# Nanobody design against a bacterial TfoX N-terminal domain-containing protein

Target, a bacterial TfoX N-terminal domain-containing protein: MAINEKIAERVRKALTKQKEVEEKKMFGGLCFMVNGKMCICVRDQELMFRIDPKDYESVLEKKKARPMIHNGNLMKGFVFVNVEELKSEKEFEYWIGLALDYNKSAKAAPKKKTTKRRVPAPKKKVKRK

Starting nanobody, numbered sequentially along its chain: DVQLVESGGGLVQAGGSLRLSCAASGFTFSNYFMYWGRQAPGKGREWVSFISARGGYTAYASSVKGRFTISRDNAKNTLYLQMNNLKPEDTALYYCAKIPVSAPEGTPVSWGQGTQVTVSS

Computed backbone of the complex, before any changes:
Amino acid sequence: MAINEKIAERVRKALTKQKEVEEKKMFGGLCFMVNGKMCICVRDQELMFRIDPKDYESVLEKKKARPMIHNGNLMKGFVFVNVEELKSEKEFEYWIGLALDYNKSAKAAPKKKTTKRRVPAPKKKVKRK
Amino acid sequence: DVQLVESGGGLVQAGGSLRLSCAASGFTFSNYFMYWGRQAPGKGREWVSFISARGGYTAYASSVKGRFTISRDNAKNTLYLQMNNLKPEDTALYYCAKIPVSAPEGTPVSWGQGTQVTVSS
């Protein structure tokens, strides 16, 4: 089995407060799309978390995680964590929090489903007017 | 130039052991996460084992966990893979790679030429 169902249910519960969560089979596991972006992927023995690329190097240095290599290329911001490292609620919530924080930051950038027009900022370096 | 030179492969009977080495040069070895991969005939590349820059975290593919041990000696710029209880399905070209976590998104991972491991029944 490519999916750890117990951990998948645990992730599902951790995401109940998110507005749009969709589950898709991809990356060799069950991926949780949050607000249209991949956030967490559950495999048999590892979880993949998408975190802020700016924190990527420091997280890999400080935590027990491995970088993602896809088709021979480095995928910055994607890390794998063995399910054994996630047994404690403290570690699980740490990783969930990092992934959700990045998900919120990417959503704050207006490139996806926002339908609201931006109010022009008065007298600033604005590319659009 | 960055070089990764694998050695220690060979022909071995099932149940046997081999120790692979990967000699690194042309970069600051202790700053890099290191990785062993393998490619069996007619199959794609698969990851085998991973070790963090300081050696404090290791990870293994489920097919080798408990049989293989990754280690590194940062003073000698060398990565190792101890392979015990070898099986015919472990037959593959084994290669090491450095993982350039500080490089831009999409940077290709560089790996060595590989060392052949052949496990006979």
């Amino acid at each position: 089995m490519a999916i750890n169902e117990k951990i998948a249910e645990r992730v599902r519960k951790a995401l109940t407060k998110q507005k749009e969560v969709e589950e898709k089979k991809m990356f060799g596991g069950l991926c949780f799309m949050v607000n249209g972006k991949m956030c967490i992927c559950v495999r048999d023995q590892e979880l993949m978390f998408r975190i802020d690329p700016k924190d990527y190097e420091s997280v890999l240095e400080k935590k027990k995680a491995r970088p993602m290599i896809h088709n021979g290329n480095l995928m910055k911001g994607f890390v794998f964590v063995n399910v054994e490292e996630l047994k404690s609620e403290k570690e699980f919530e740490y990783w969930i929090g990092l992934a959700l924080d990045y998900n919120k930051s990417a959503k704050a950038a207006p490139k996806k489903k926002t339908t609201k027009r931006r109010v022009p900022a008065p007298k600033k370096k604005v590319k659009r007017k | 130039d960055v070089q990764l030179v694998e050695s220690g492969g060979g022909l071995v009977q099932a149940g046997g052991s081999l120790r692979l080495s990967c000699a690194a040069s042309g970069f600051t070895f202790s700053n890099y996460f290191m990785y062993w991969g393998r490619q069996a005939p007619g199959k794609g590349r698969e990851w085998v084992s991973f070790i963090s820059a300081r050696g404090g975290y290791t990870a293994y593919a489920s097919s080798v966990k408990g049989r293989f041990t990754i280690s590194r000696d940062n003073a000698k710029n060398t990565l190792y893979l101890q392979m015990n209880n070898l099986k015919p399905e472990d037959t593959a070209l084994y290669y090491c790679a450095k993982i350039p976590v500080s490089a831009p998104e999409g940077t290709p991972v560089s790996w060595g030429q590989g060392t052949q491991v052949t496990v006979s029944s």

All structures and outcomes here are a model's predictions, and none has been checked by experiment.

## Design 1

Mutating the binder with F50I in CDR2 and I99Y in CDR3 gave a large predicted loss. Both original residues lay against target P67, and F50 also met target R66. The mutant could not be placed reliably, so disruption of this shared packing is only an inference.

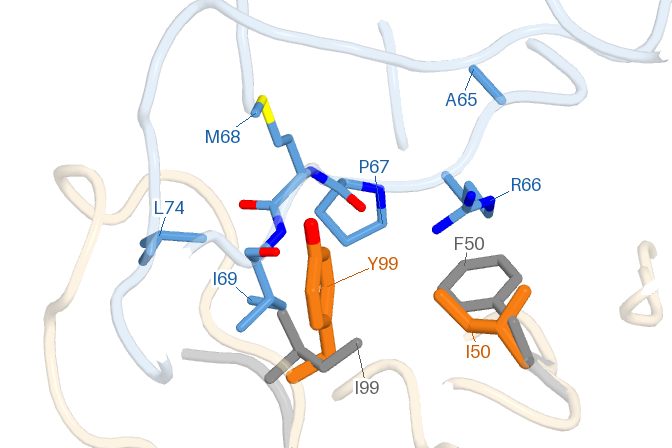
F50I and I99Y laid onto the earlier pose near target R66 and P67, with old side chains gray, new ones orange and target residues blue. The close-ups each come from a single predicted structure, whose polar contacts are dashed; a bond that most other predictions lack is treated as absent in the text.

## Design 2

F50D with E105V left predicted binding about unchanged, and the start remained the running best. Binder D50 gave up target P67 but formed a salt bridge with target R66, perhaps offsetting the missing ring. Binder V105 touched target K76 but lost the glutamate's hydrogen bond to that residue's backbone and its packing against target M75.

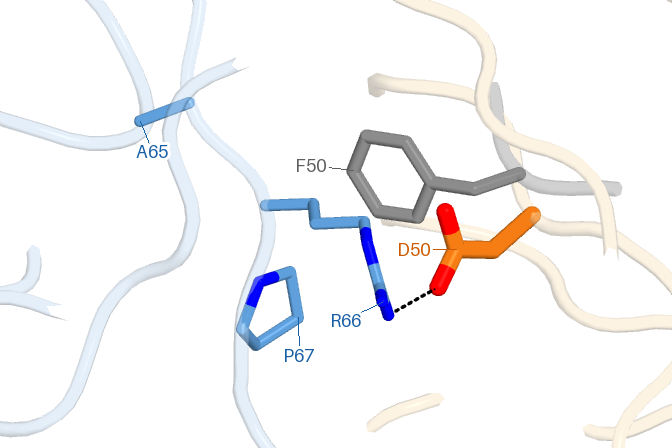
F50D beside target A65, R66 and P67.

## Design 3

G55R with T107Y was computed to be favorable and became the running best. Binder Y107 kept the backbone hydrogen bond to target L74 and added packing against that leucine, a suitable partner for an aromatic ring. Binder R55 grazed target E61 and K62, where glycine had made no stable contact. Either mutation could have contributed.

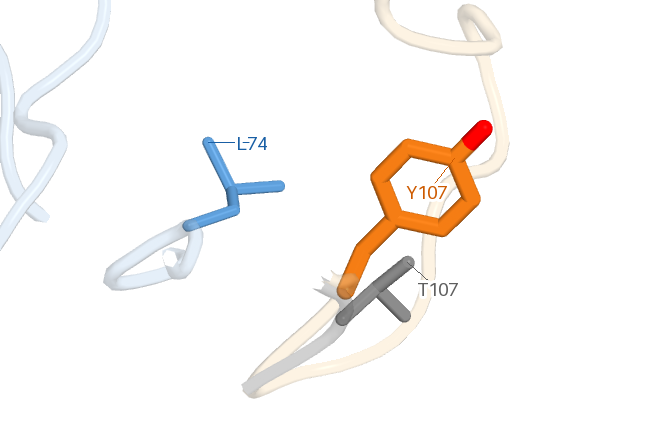
T107Y beside target L74.

## Design 4

V101F with Y107L was less likely to bind, by the model. Binder F101 reached beyond target E57 to Y56, L60, P67 and L74, but binder L107 lost the tyrosine's packing and backbone bond with target L74. Binder S52 and A53 also let go of target E61. These losses may have outweighed the new hydrophobic contacts.

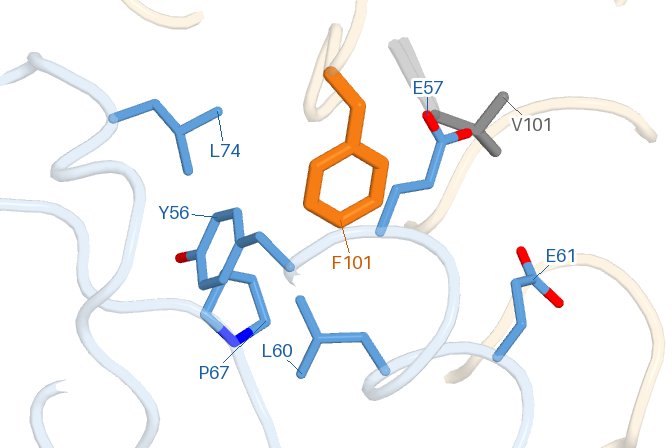
V101F among target Y56, E57, L60, P67 and L74.

## Design 5

Y57L with V101E was computed to be roughly neutral and was not kept. Binder L57 retained contact with target E61 and K62 and added K63. Binder E101 still touched target E57 but brought like charge close to it and target E61. A new hydrogen bond from binder S52 to target E61 may have compensated.

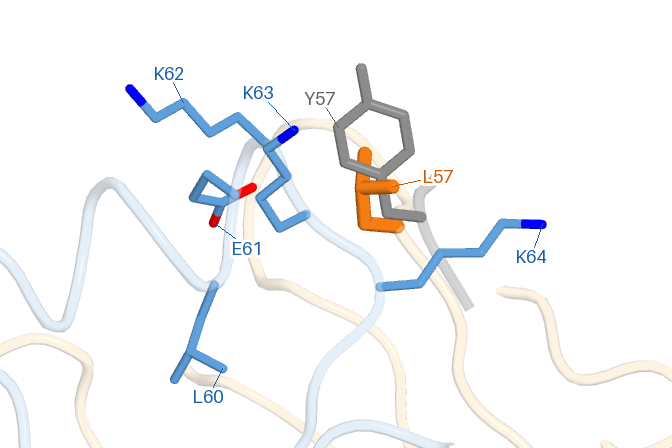
Y57L beside target E61, K62 and K63.

## Design 6

F50W with S102R produced a predicted loss. Binder F50 had covered target L60, A65, R66 and P67, whereas tryptophan met only R66, suggesting a poor fit for the larger ring. Binder R102 replaced a glancing contact with a salt bridge to target E57, yet the pair still fell short.

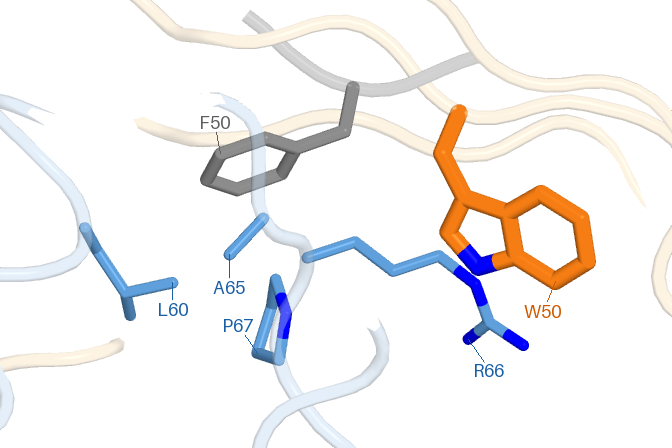
F50W near target L60, A65, R66 and P67.

## Design 7

A53V with V101I was computed to be unfavorable. Binder position 53 lost its backbone hydrogen bond to target E61, and binder I101 only brushed target E57, where valine had packed. Binder F33 and S52 lost target E61 too, so the added bulk may have nudged the loops off this helix.

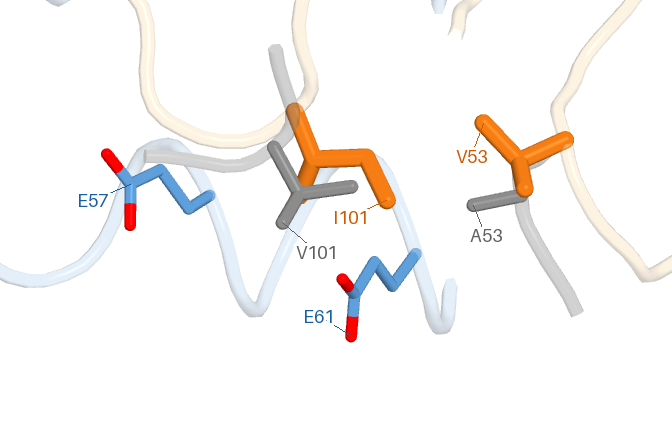
A53V and V101I near target E57 and E61.

## Design 8

With V101Y and E105D, the nanobody was less likely to bind, by the model. Binder D105 preserved the contacts with target K76, while binder position 101 switched from target E57 to E61. The pose moved, separating binder F33 and S52 from target E61 and binder F50 from target L60, which may explain the decline.

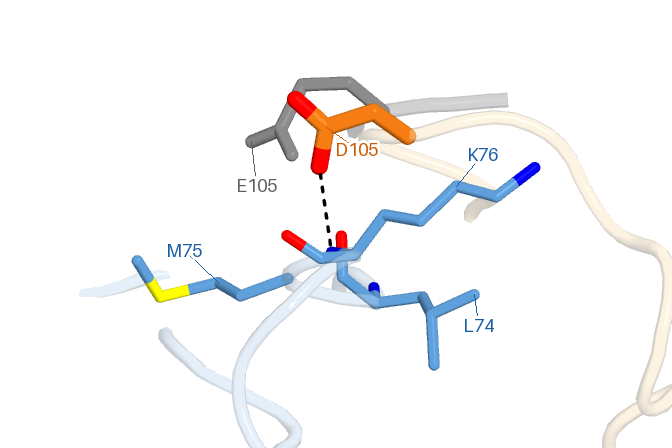
E105D beside target L74, M75 and K76.

## Design 9

F33Y with S102D brought a predicted gain, replacing design 3 as the running best. In CDR1, Y33 kept its ring against target L60 and E61 and added a hydrogen bond to E61, as a hydroxyl allows. Binder D102, like the serine, only skimmed target E57. Binder Y35 and R55 gained bonds to the target backbone, while binder A53 lost its bond to target E61. Neither mutation was tested alone.

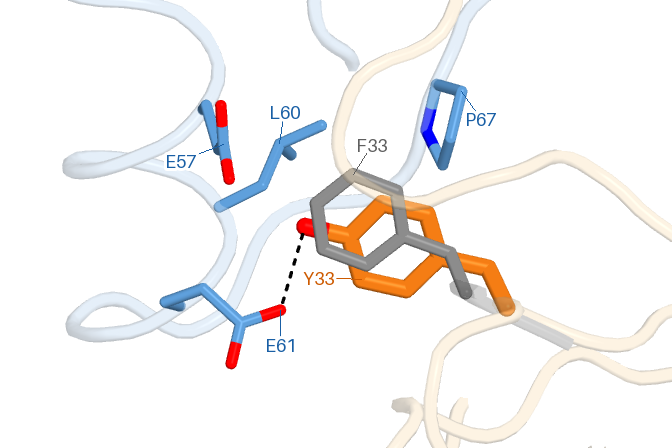
F33Y near target L60 and E61.

## Design 10

F50D with V101K was computed to be strongly unfavorable. Binder K101 turned a marginal contact into a salt bridge with target E57. Binder D50 lost target P67 and touched target R66 without the salt bridge seen in design 2, possibly leaving the ring's removal uncompensated.

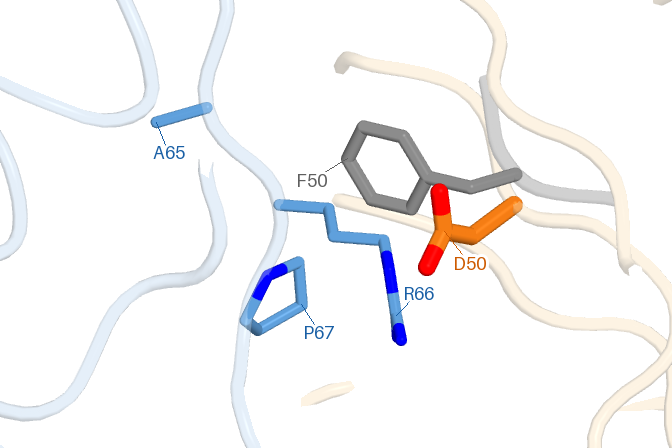
F50D next to target A65, R66 and P67.

## Design 11

The reversions R55G and D102S led to a large predicted loss. Binder R55 had bonded to the backbone of target E61 and K63 and rested against target E61 and K62; glycine kept none of this. Binder position 102 remained peripheral, making the missing arginine the likelier cause.

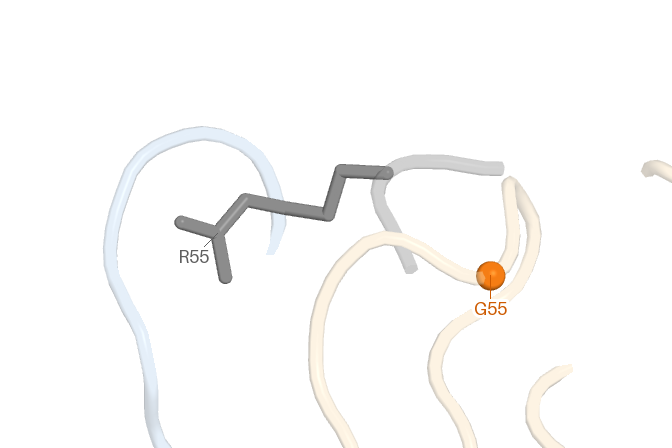
R55G, with the old binder laid onto the new pose.

## Design 12

V101D with A103D made binding much less likely, by the model, and yielded no trustworthy complex. Binder V101 had sat near target E57 and E61, and the backbone of binder A103 had bonded to target K76. Charge repulsion is plausible but uncertain, since design 5 tolerated V101E.

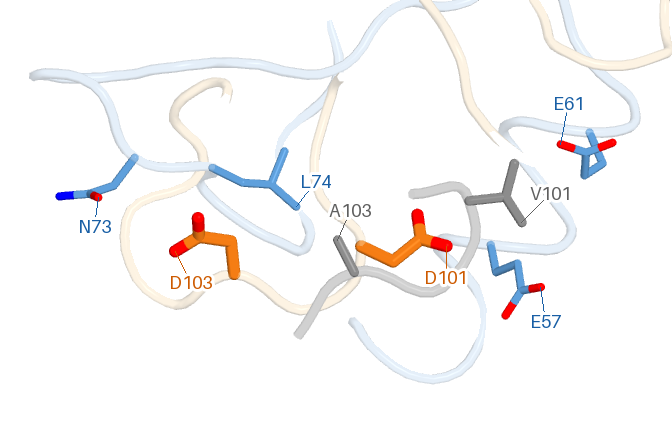
V101D and A103D laid onto the earlier pose near target E57, E61, N73 and L74.

## Design 13

R55G with Y57F gave a large predicted loss. Binder F57 kept the tyrosine's packing against target K64 and A65 and added R66, but binder G55 again forfeited the arginine's hydrogen bonds. Two steep declines sharing R55G suggest that the arginine mattered, although neither isolated it.

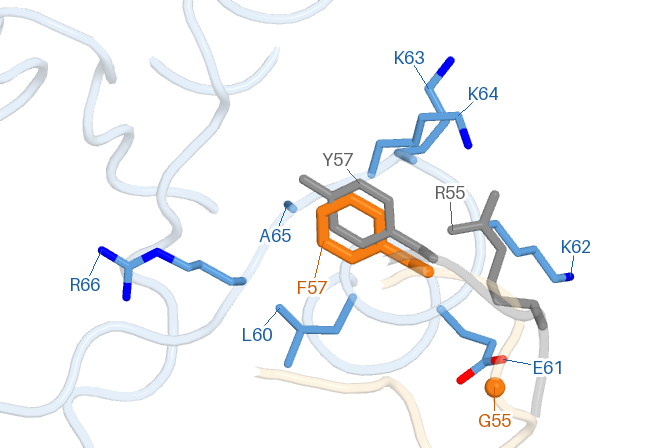
R55G and Y57F along the target stretch from L60 to R66.

## Design 14

Y57T with E105Q was more likely to bind, by the model, and became the running best. Binder T57 traded contact with target A65 for K63 and bonded to the backbone of target E61. Binder Q105 kept the bond to the target K76 backbone but lost the packing there. Binder S52 regained target E61 and binder F50 regained target L60, while binder Y35 lost its bonds to target R66 and P67. The smaller threonine may have let CDR2 settle against the helix.

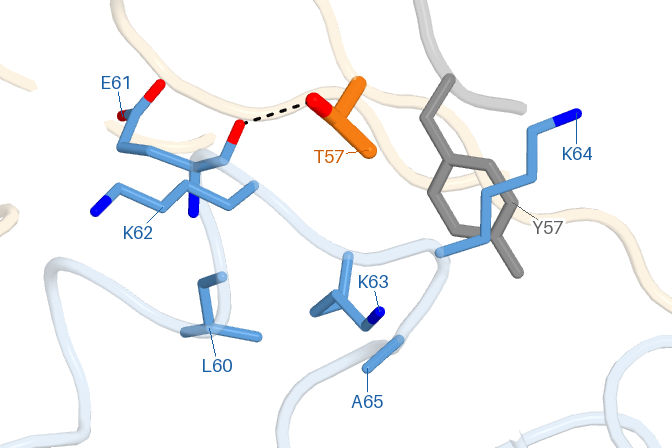
Y57T beside target E61, K63, K64 and A65.

## Design 15

Q105L with V109W was computed to be highly unfavorable. Binder L105 lay against target M75 and K76, but its nonpolar side chain could not replace glutamine's hydrogen bond. Binder W109 kept valine's contacts with target I69 and G72. Design 2 had tolerated losing the bond at binder position 105, so the contacts do not explain a drop this large.

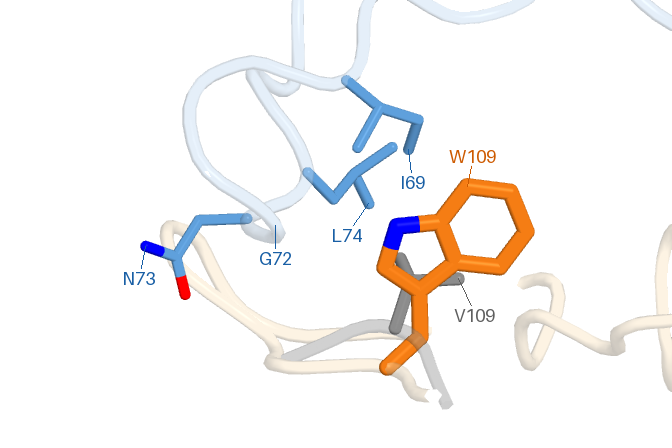
V109W near target I69 and G72.

## Design 16

R54Y with T58W resulted in a predicted loss. Binder Y54 kept the backbone bond to target E61 but lost arginine's salt bridge with target E57, a plausible cost on this acidic helix. Binder position 58 hardly reached target K64 before or after, though its neighbor T57 lost its bond to target E61.

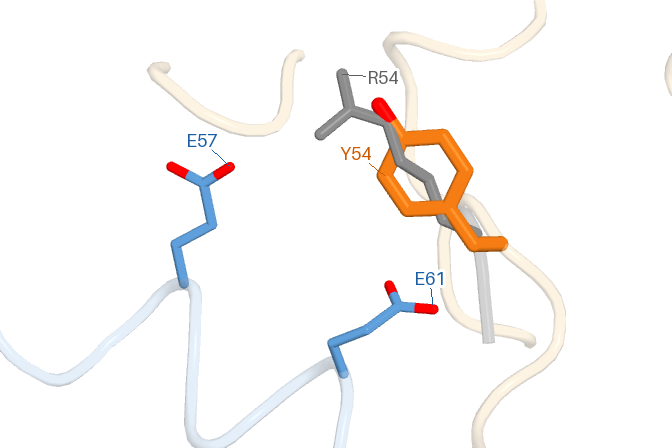
R54Y beside target E57 and E61.

## Design 17

Y33R with P104W was far less likely to bind, by the model. Binder position 33 still met target L60, and binder position 104 still only grazed target L74 and K76. The damage may have been indirect: binder S52 lost its bond to target E61, and binder R54 and V101 lost target E57.

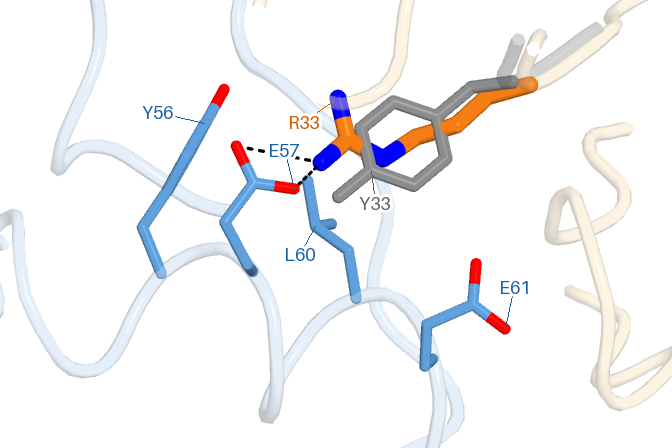
Y33R near target Y56, E57, L60 and E61.

## What this target wants from a binder

Design 14 was best overall, a large predicted gain over the start, carrying F33Y, G55R, Y57T, S102D, E105Q and T107Y.

Final sequence: DVQLVESGGGLVQAGGSLRLSCAASGFTFSNYYMYWGRQAPGKGREWVSFISARRGTTAYASSVKGRFTISRDNAKNTLYLQMNNLKPEDTALYYCAKIPVDAPQGYPVSWGQGTQVTVSS

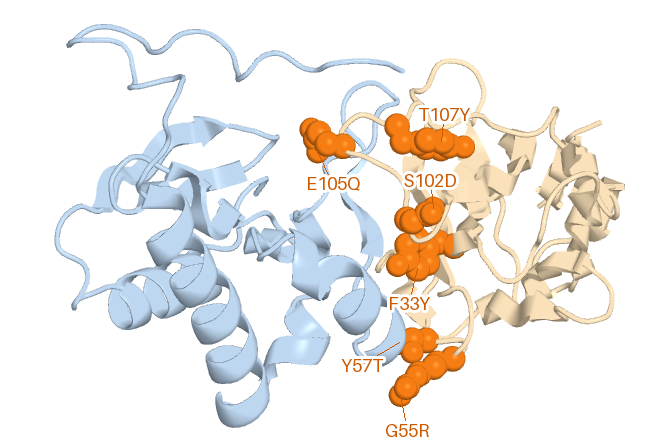
The final complex, with the target pale blue, the binder pale orange and side chains changed from the start as orange spheres.

The predictions favor cationic and hydrogen-bonding residues facing target E57 and E61, supplied here by binder S52, R54, R55 and T57. Beside these, they favor aromatic rings at binder Y33 and F50 against target L60, with binder F50 and I99 covering target P67. In the framework, W47 rested on target R66, and K65 paired with target E84 and E85.

Along the target loop from G72 to K76, the predictions favor backbone pairing through binder G106, Y107 and V109, supported by hydrophobic packing against target I69 and L74. Binder A103 and Q105 added hydrogen bonds to target K76.

On the binder, the predictions argue against removing R54 or R55, replacing Y33 with arginine, or enlarging positions 50, 53, 99, 101 and 109. No replacement of V101 appeared in an improved design, even with an added salt bridge. Because mutations came in pairs, each of these single-position preferences remains an inference.